User: The target is the S4 RNA-binding domain of tyrosine--tRNA ligase from Listeria welshimeri serovar 6b.

Target sequence: VNLVDWLVSLGIEPSKRQAREDVTNGAIYINGERQQNVEKVIDASDRIENKFTIVRRGKKKYFLVSY

Starting antibody Fv, each chain numbered sequentially: VH: QVQLVQSGAEVKKPGSSVKVSCKASGGSAIIGFDHWVRQAPGQGLEYLGYIIADFGYINYNEKFKGRVTITADKSTSTAYMELSSLRSEDTAVYYCARLVLSYSGVYRLYWGQGTMVTVSS VL: DVVMTQSPLSLPVTLGQPASISCRSSQSLVLKKGVSSLFWFQQRPGQSPRRLIYKGSNRDSGVPDRFSGSGSGTDFTLKISRVEAEDVGVYYCMQAYGSPSTFGQGTKLEIK

Computed backbone of the complex, before any changes:
Amino acid sequence: VNLVDWLVSLGIEPSKRQAREDVTNGAIYINGERQQNVEKVIDASDRIENKFTIVRRGKKKYFLVSY
Amino acid sequence: QVQLVQSGAEVKKPGSSVKVSCKASGGSAIIGFDHWVRQAPGQGLEYLGYIIADFGYINYNEKFKGRVTITADKSTSTAYMELSSLRSEDTAVYYCARLVLSYSGVYRLYWGQGTMVTVSS
Amino acid sequence: DVVMTQSPLSLPVTLGQPASISCRSSQSLVLKKGVSSLFWFQQRPGQSPRRLIYKGSNRDSGVPDRFSGSGSGTDFTLKISRVEAEDVGVYYCMQAYGSPSTFGQGTKLEIK
């Protein structure tokens, strides 16, 4: 699943436009690592113990994505 | 630099419970994962579970069939592991380990000094 | 549970010589190409464990470059290019692909 689509489908981002902007501007972190590649594909390597991913949007908004 | 200090050694009777604490000090972290591992005398490592205190997310090794309870108090930076219905085979050193995710995206793994729990009749 | 099997369980090595420790998992640990959910730990006598290698081949901070991890899928190897006296201890592989995380039995490395 593409990072931008994934963020929107989870409700972390309100739209694809906003998601692309936030990724490009460096506001999105996956498991603590800044992600600025809008072409990134979310896969099993982004899962901690194959169970969850921690997403940060901006400075203080944290989301636990469980699988 | 994070330091983890665990509570002191305990001697317990079969059927009782033990609660081991693990207090973190120093360092700055976005998210911490508090893992619990044990090691029976002369034996290898066995995983018990973990907690992500910021989310209240907890995962247990099913082997312990509801005997293990992992909690945390974020205000004191302390994690706890409680093991109930103790048996002699629960005699082990219990370790906490904190995986820290810093603002720079670097994961660091810190270990407590271990807590010896002896279960004897 | 994923079963992790180490060999050898006892590994005497002459100072300055290489050492190799094998770890096999009962199922694939691949997360993506070149990345496996496989970790190596060292436990020196009387000490807490210390992580050496994460995600198959990445050295942790402060780990000397004489330590290297390799392998993929179900077969993994920890190598020490030149054993030093401080390397004495027990080495464990661990998987975090499945729940619970599980460790190998340990390999006791000793000088001689």
């Amino acid at each position: 699943v593409n990072l931008v689509d994934w963020l929107v489908s989870l409700g972390i981002e309100p739209s694809k436009r906003q998601a692309r902007e936030d990724v490009t501007n460096g506001a999105i972190y996956i498991n603590g690592e800044r992600q600025q590649n809008v072409e990134k594909v979310i896969d099993a390597s982004d899962r901690i113990e194959n169970k969850f991913t921690i997403v940060r949007r901006g400075k203080k908004k944290y989301f636990l994505v469980s699988y | 630099q994070v330091q983890l200090v665990q509570s002191g050694a305990e001697v317990k009777k079969p059927g009782s419970s033990v609660k081991v604490s693990c207090k973190a000090s120093g360092g700055s972290a976005i998210i911490g994962f508090d893992h619990w591992v044990r090691q029976a005398p002369g034996q290898g490592l066995e995983y018990l579970g973990y907690i992500i205190a910021d989310f209240g997310y907890i995962n247990y090794n099913e082997k312990f069939k509801g005997r293990v309870t992992i909690t945390a108090d974020k205000s004191t930076s302390t994690a706890y592991m409680e093991l109930s219905s103790l048996r002699s085979e629960d005699t082990a050193v219990y370790y906490c380990a904190r995986l820290v995710l810093s603002y720079s995206g670097v994961y660091r793994l810190y270990w407590g000094q271990g807590t010896m729990v002896t279960v004897s009749s | 549970d994923v079963v992790m099997t180490q060999s050898p369980l006892s590994l005497p090595v002459t100072l300055g010589q290489p050492a190799s420790i094998s770890c096999r998992s009962s199922q694939s640990l691949v997360l993506k190409k070149g990345v496996s959910s496989l970790f190596w730990f060292q436990q020196r006598p009387g000490q807490s464990p210390r992580r050496l290698i994460y995600k198959g081949s990445n050295r942790d901070s402060g780990v000397p470059d004489r330590f290297s991890g390799s392998g993929s899928g179900t077969d993994f190897t920890l190598k020490i290019s030149r054993v030093e006296a401080e390397d004495v201890g027990v080495y464990y592989c661990m998987q975090a692909y499945g729940s619970p995380s599980t460790f190998g039995q340990g390999t006791k490395l000793e000088i001689k």

Expert: All structures and outcomes here are predicted by a model, not measured in an experiment.

User: What does heavy Ile30Val + heavy Tyr107Leu + light Leu31Tyr do?

Expert: Ile30 touches target Tyr62, Tyr107 hydrogen-bonds to the target Asn31 backbone, and Leu31 rests on target Ala44 and Ser45. Predicted binding is about unchanged, so the start remains the incumbent. Val30 keeps its contact, Leu107 loses the bond, and Tyr31 adds target Asn50, perhaps compensating.

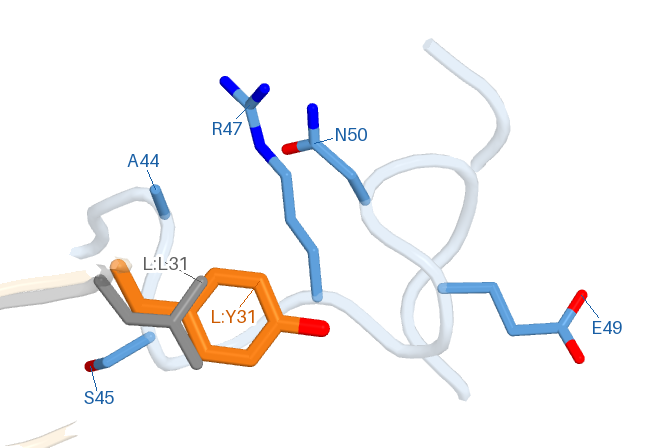
Light Leu31Tyr, old side chain gray and new orange, beside target Ala44, Ser45, Arg47, Glu49 and Asn50 in blue. Only one of the repeated predictions is pictured each time, with dashes for its possible hydrogen bonds; the discussion ignores those that don't recur across predictions.

User: And heavy Ile30Thr + heavy Tyr57Asn + heavy Tyr107Glu + light Leu31Tyr?

Expert: Tyr57 lies against target Phe52; the others start as before. The design is level with the incumbent. Thr30 leaves target Tyr62, Asn57 meets target Leu64, and Glu107 grazes target Ile48, suggesting some tolerance at these positions.

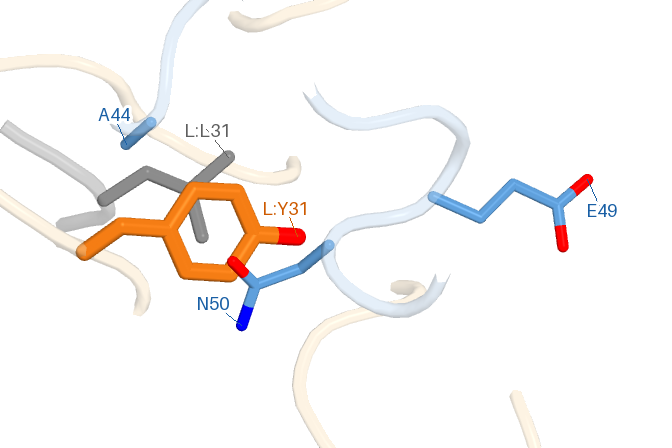
Light Leu31Tyr near target Ala44, Glu49 and Asn50, with the old binder overlaid on the new pose.

User: What about light Lys32Arg + light Tyr97Phe?

Expert: Lys32 contacts target Ser45, and Tyr97 brushes target Glu49 and Asn50. The score hardly moves, and the incumbent stays. The new pose is too uncertain to interpret.

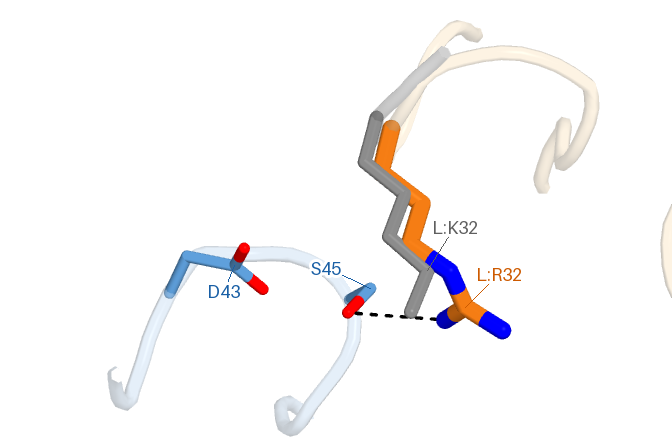
Light Lys32Arg with target Asp43 and Ser45.

User: Heavy Tyr107Leu + light Ser101Asn?

Expert: Tyr107 bonds to target Asn31, while Ser101 scarcely reaches target Glu49. This design is predicted to bind more tightly and becomes the incumbent. Leu107 settles against target Ile48, Asn101 hydrogen-bonds to target Lys51, and light Tyr97 gains a backbone bond to target Asn50. Nonpolar packing and the amide's longer reach may both help.

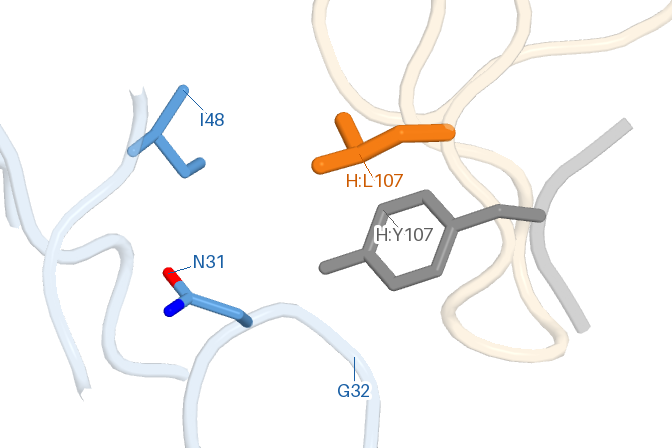
Heavy Tyr107Leu with target Asn31, Gly32 and Ile48.

User: How does heavy Ile31Leu + heavy Tyr50Trp + heavy Phe55Tyr fare?

Expert: Ile31 grazes target Ile54, Tyr50 contacts target Lys51 and Phe52, and Phe55 covers target Tyr62, Phe63 and Leu64. The design is far inferior by the score. No reliable pose emerges to explain why.

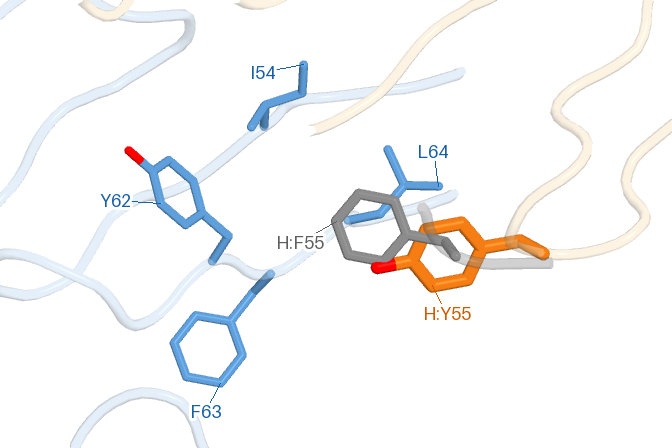
Heavy Phe55Tyr with target Ile54, Tyr62, Phe63 and Leu64.

User: And heavy Phe55Trp + heavy Leu99Asn + heavy Tyr103Phe + light Tyr97Asn?

Expert: Phe55 covers that same strand, and Tyr97 bonds to target Asn50. Leu99 skims target Ile48 and Glu49; Tyr103 skims target Gly32, Arg56 and Tyr62. Predicted binding is weaker. Trp55 and Asn97 keep their partners and Phe103 meets target Arg56, but light Asn101 loses its bond to target Lys51, which may contribute.

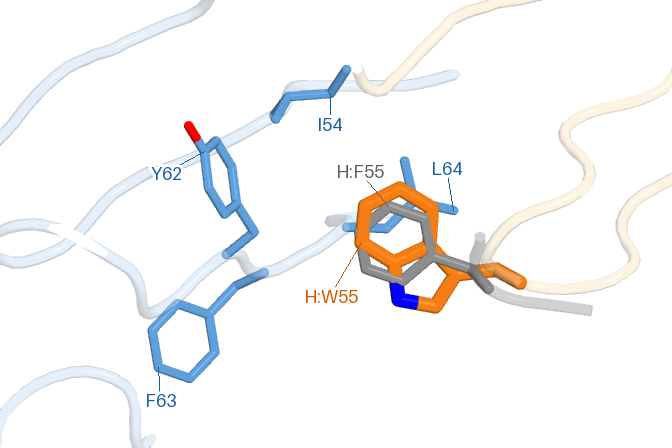
Heavy Phe55Trp with target Ile54, Tyr62, Phe63 and Leu64.

User: Heavy Leu107Ile + light Leu31Val?

Expert: Leu107 touches target Ile48, and Leu31 touches target Ala44 and Asn50. By the score, this pair is inferior. Those contacts persist, and light Lys32 even gains a salt bridge to target Asp43, so the contacts leave the decline unexplained.

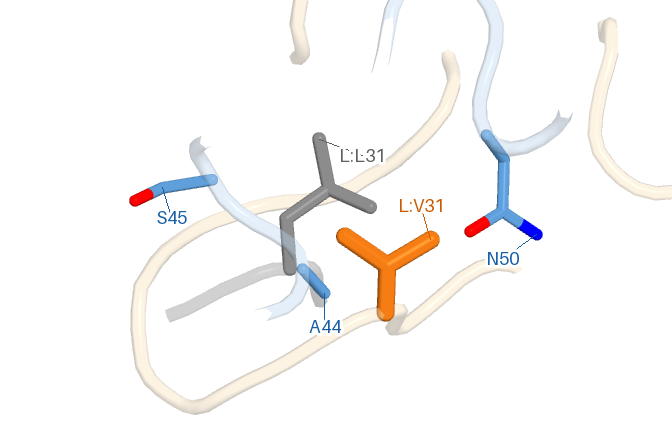
Light Leu31Val with target Ala44, Ser45 and Asn50.

User: What about heavy Ile30Met + heavy His35Asn + heavy Phe55Tyr + light Leu31Met?

Expert: His35 hydrogen-bonds to target Glu49, Ile30 and Phe55 lie on the target's Tyr62 strand, and Leu31 meets target Ala44 and Asn50. The design is predicted to bind far more weakly. Its pose is uncertain. Both designs carrying Phe55Tyr fall sharply, hinting that a hydroxyl suits this nonpolar patch poorly, though neither isolates it.

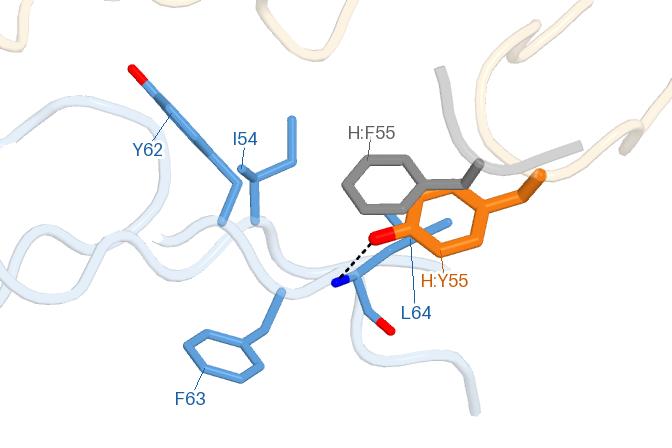
Heavy Phe55Tyr with target Ile54, Tyr62, Phe63 and Leu64.

User: Heavy Tyr57His + heavy Tyr103Gly?

Expert: Tyr57 spans target Phe52 and Leu64, while Tyr103 only brushes target Gly32, Arg56 and Tyr62. The result is roughly a tie, leaving the incumbent in place. His57 retains only Leu64 and Gly103 has no lasting contact, so neither tyrosine seems essential.

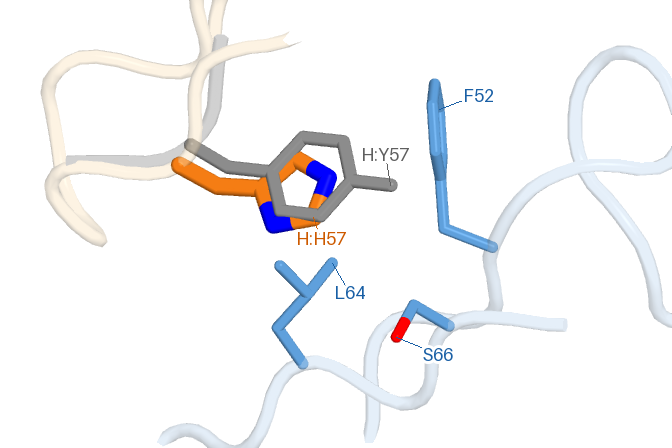
Heavy Tyr57His with target Phe52, Leu64 and Ser66.

User: And heavy Phe33Ile + heavy Asn59Trp + light Lys32Ser + light Pro100Ser?

Expert: Phe33, in CDR-H1, sits on target Ile48, Phe52 and Ile54, and Lys32 on target Ser45. Asn59 and Pro100 make no stable contact. Far superior by the score, this design becomes the incumbent. The new residues touch the target little or not at all, but heavy Ile31 gains target Tyr62, heavy His35 presses against target Glu49, and light Lys55 bonds to the target Arg47 backbone. The benefit may be indirect, through how the loops settle.

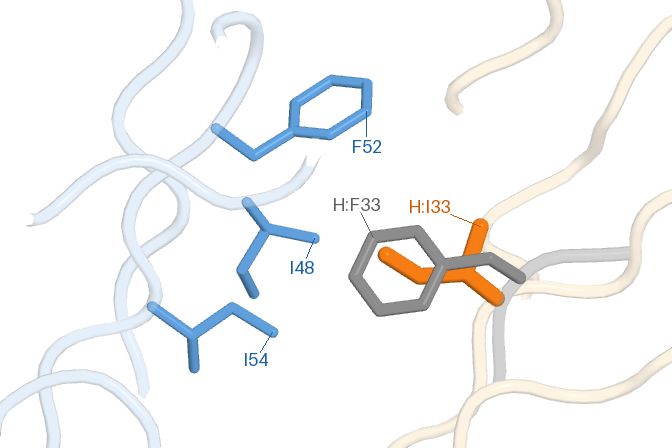
Heavy Phe33Ile with target Ile48, Phe52 and Ile54.

User: Heavy Ile33Phe + heavy Tyr103Arg + light Ser32Lys?

Expert: The existing contacts are faint: Ile33 with target Ile48 and Phe52, Tyr103 with target Arg56, and Ser32 with target Asp43 and Ser45. The model predicts weaker binding. Phe33 regains its patch and Lys32 pairs with Asp43, but Arg103 approaches the likewise positive Arg56, and heavy His35 loses its packing against target Glu49. Either could outweigh the gains.

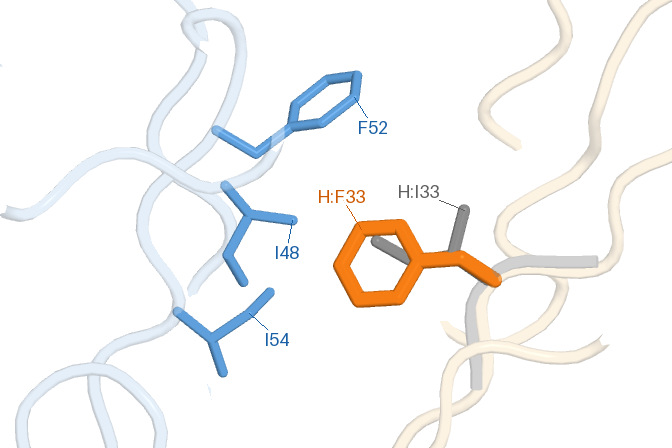
Heavy Ile33Phe with target Ile48, Phe52 and Ile54.

User: What about heavy Tyr50Thr + heavy Tyr103Arg + light Ser32Lys?

Expert: Tyr50, in CDR-H2, leans on target Lys51 and Phe52; the others start as just described. This design is predicted to bind more tightly and takes over as incumbent. Lys32 forms a salt bridge with target Asp43 and a hydrogen bond with target Ser45. Thr50 and Arg103 hold no contact, but heavy Ile33 closes onto target Ile48 and Phe52, possibly because removing the ring makes room.

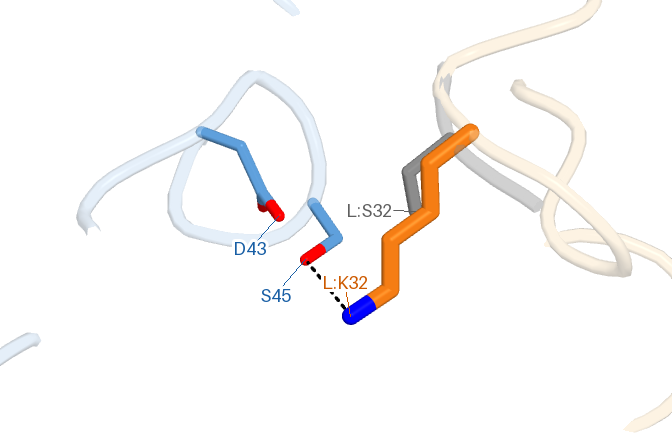
Light Ser32Lys with target Asp43 and Ser45.

User: Heavy Ile33Phe + heavy Trp59Asn + light Ser37Ala?

Expert: Ile33 rests on target Ile48 and Phe52, Trp59 has no regular partner, and Ser37 grazes target Glu49 and Asn50. The design is superior by the score and is carried forward. Phe33 adds target Ile54, as does heavy Phe55, and Ala37 fits against Asn50. Phenylalanine may suit this patch better once the bulky heavy Tyr50 and Trp59 are gone.

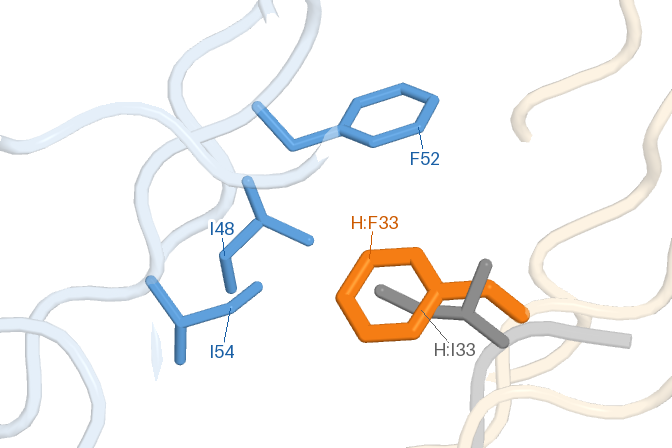
Heavy Ile33Phe with target Ile48, Phe52 and Ile54.

User: And heavy Phe33Val + heavy Arg103Gly?

Expert: Phe33 covers target Ile48, Phe52 and Ile54. Arg103, although against target Arg56, now hydrogen-bonds to target Tyr62 and the target Lys59 backbone. Binding is expected to weaken. Val33 reaches only Phe52 and Gly103 loses those bonds; either loss could be responsible.

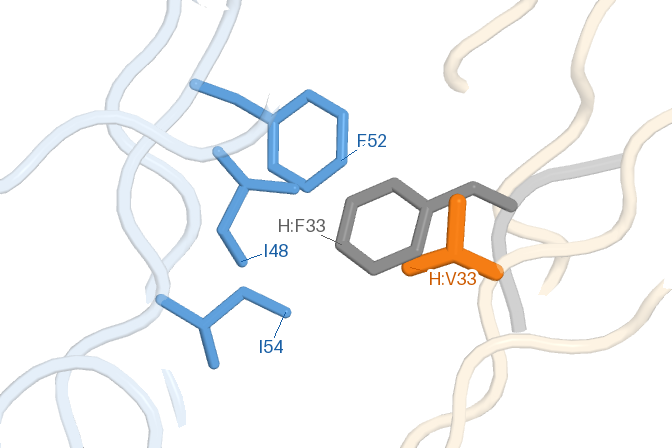
Heavy Phe33Val with target Ile48, Phe52 and Ile54.

User: Heavy Leu99Met + light Ser99Asp + light Asn101Glu?

Expert: Leu99 contacts target Glu49, Ser99 brushes target Lys51, and Asn101 hydrogen-bonds to that lysine. The score rates this design inferior. Met99 keeps its contact, but neither acid forms a salt bridge with Lys51, so the lost hydrogen bond is a plausible cost.

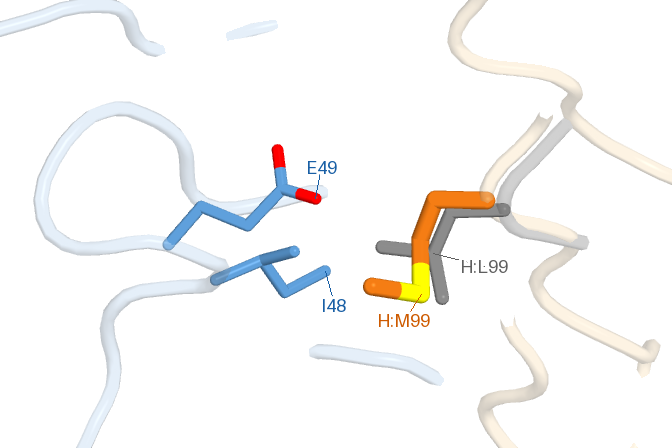
Heavy Leu99Met with target Ile48 and Glu49.

User: Which design ranks highest overall?

Expert: It is the incumbent: VH: QVQLVQSGAEVKKPGSSVKVSCKASGGSAIIGFDHWVRQAPGQGLEYLGTIIADFGYINYNEKFKGRVTITADKSTSTAYMELSSLRSEDTAVYYCARLVLSRSGVLRLYWGQGTMVTVSS VL: DVVMTQSPLSLPVTLGQPASISCRSSQSLVLKKGVSALFWFQQRPGQSPRRLIYKGSNRDSGVPDRFSGSGSGTDFTLKISRVEAEDVGVYYCMQAYGSSNTFGQGTKLEIK

It carries heavy Tyr50Thr + Tyr103Arg + Tyr107Leu and light Ser37Ala + Pro100Ser + Ser101Asn. It is predicted to bind far more tightly than the start, with a confidently modelled interface.

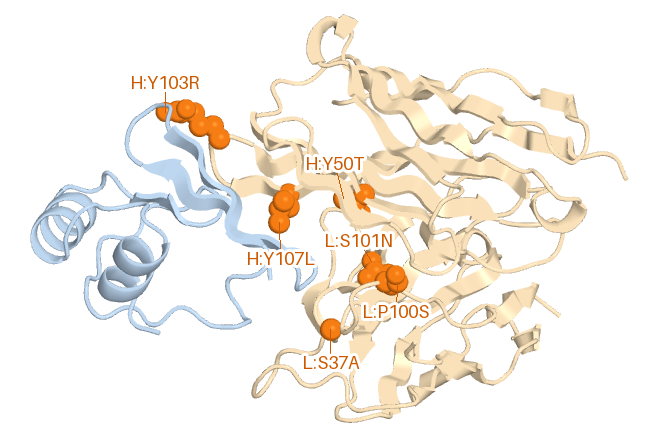
The whole complex, target pale blue and binder pale orange, with side chains that differ from the start as orange spheres.

User: What does this target want from a binder?

Expert: The predictions favor nonpolar cover for target Ile48, Phe52, Ile54, Tyr62 and Leu64. The heavy chain supplies it through rings at 33 and 55 and aliphatic side chains at 31, 52, 101 and 107, while heavy 30 and 57 appear more tolerant.

They also favor well-placed polar partners: heavy His35 for target Glu49, light Asn101 for target Lys51, light Lys32 for target Asp43, and light Lys55 for the backbone of target Ser45 and Arg47. The CDR-L3 backbone bonds to target Asn50 and Lys51, and heavy Arg103 seems useful where it can form hydrogen bonds despite nearby target Arg56.

They argue against tyrosine or tryptophan at heavy 55, acids at light 99 and 101, and shrinking heavy 33 and 103 together, and they lean toward a small residue at heavy 50. Because every design combines substitutions, each single-position preference is an inference.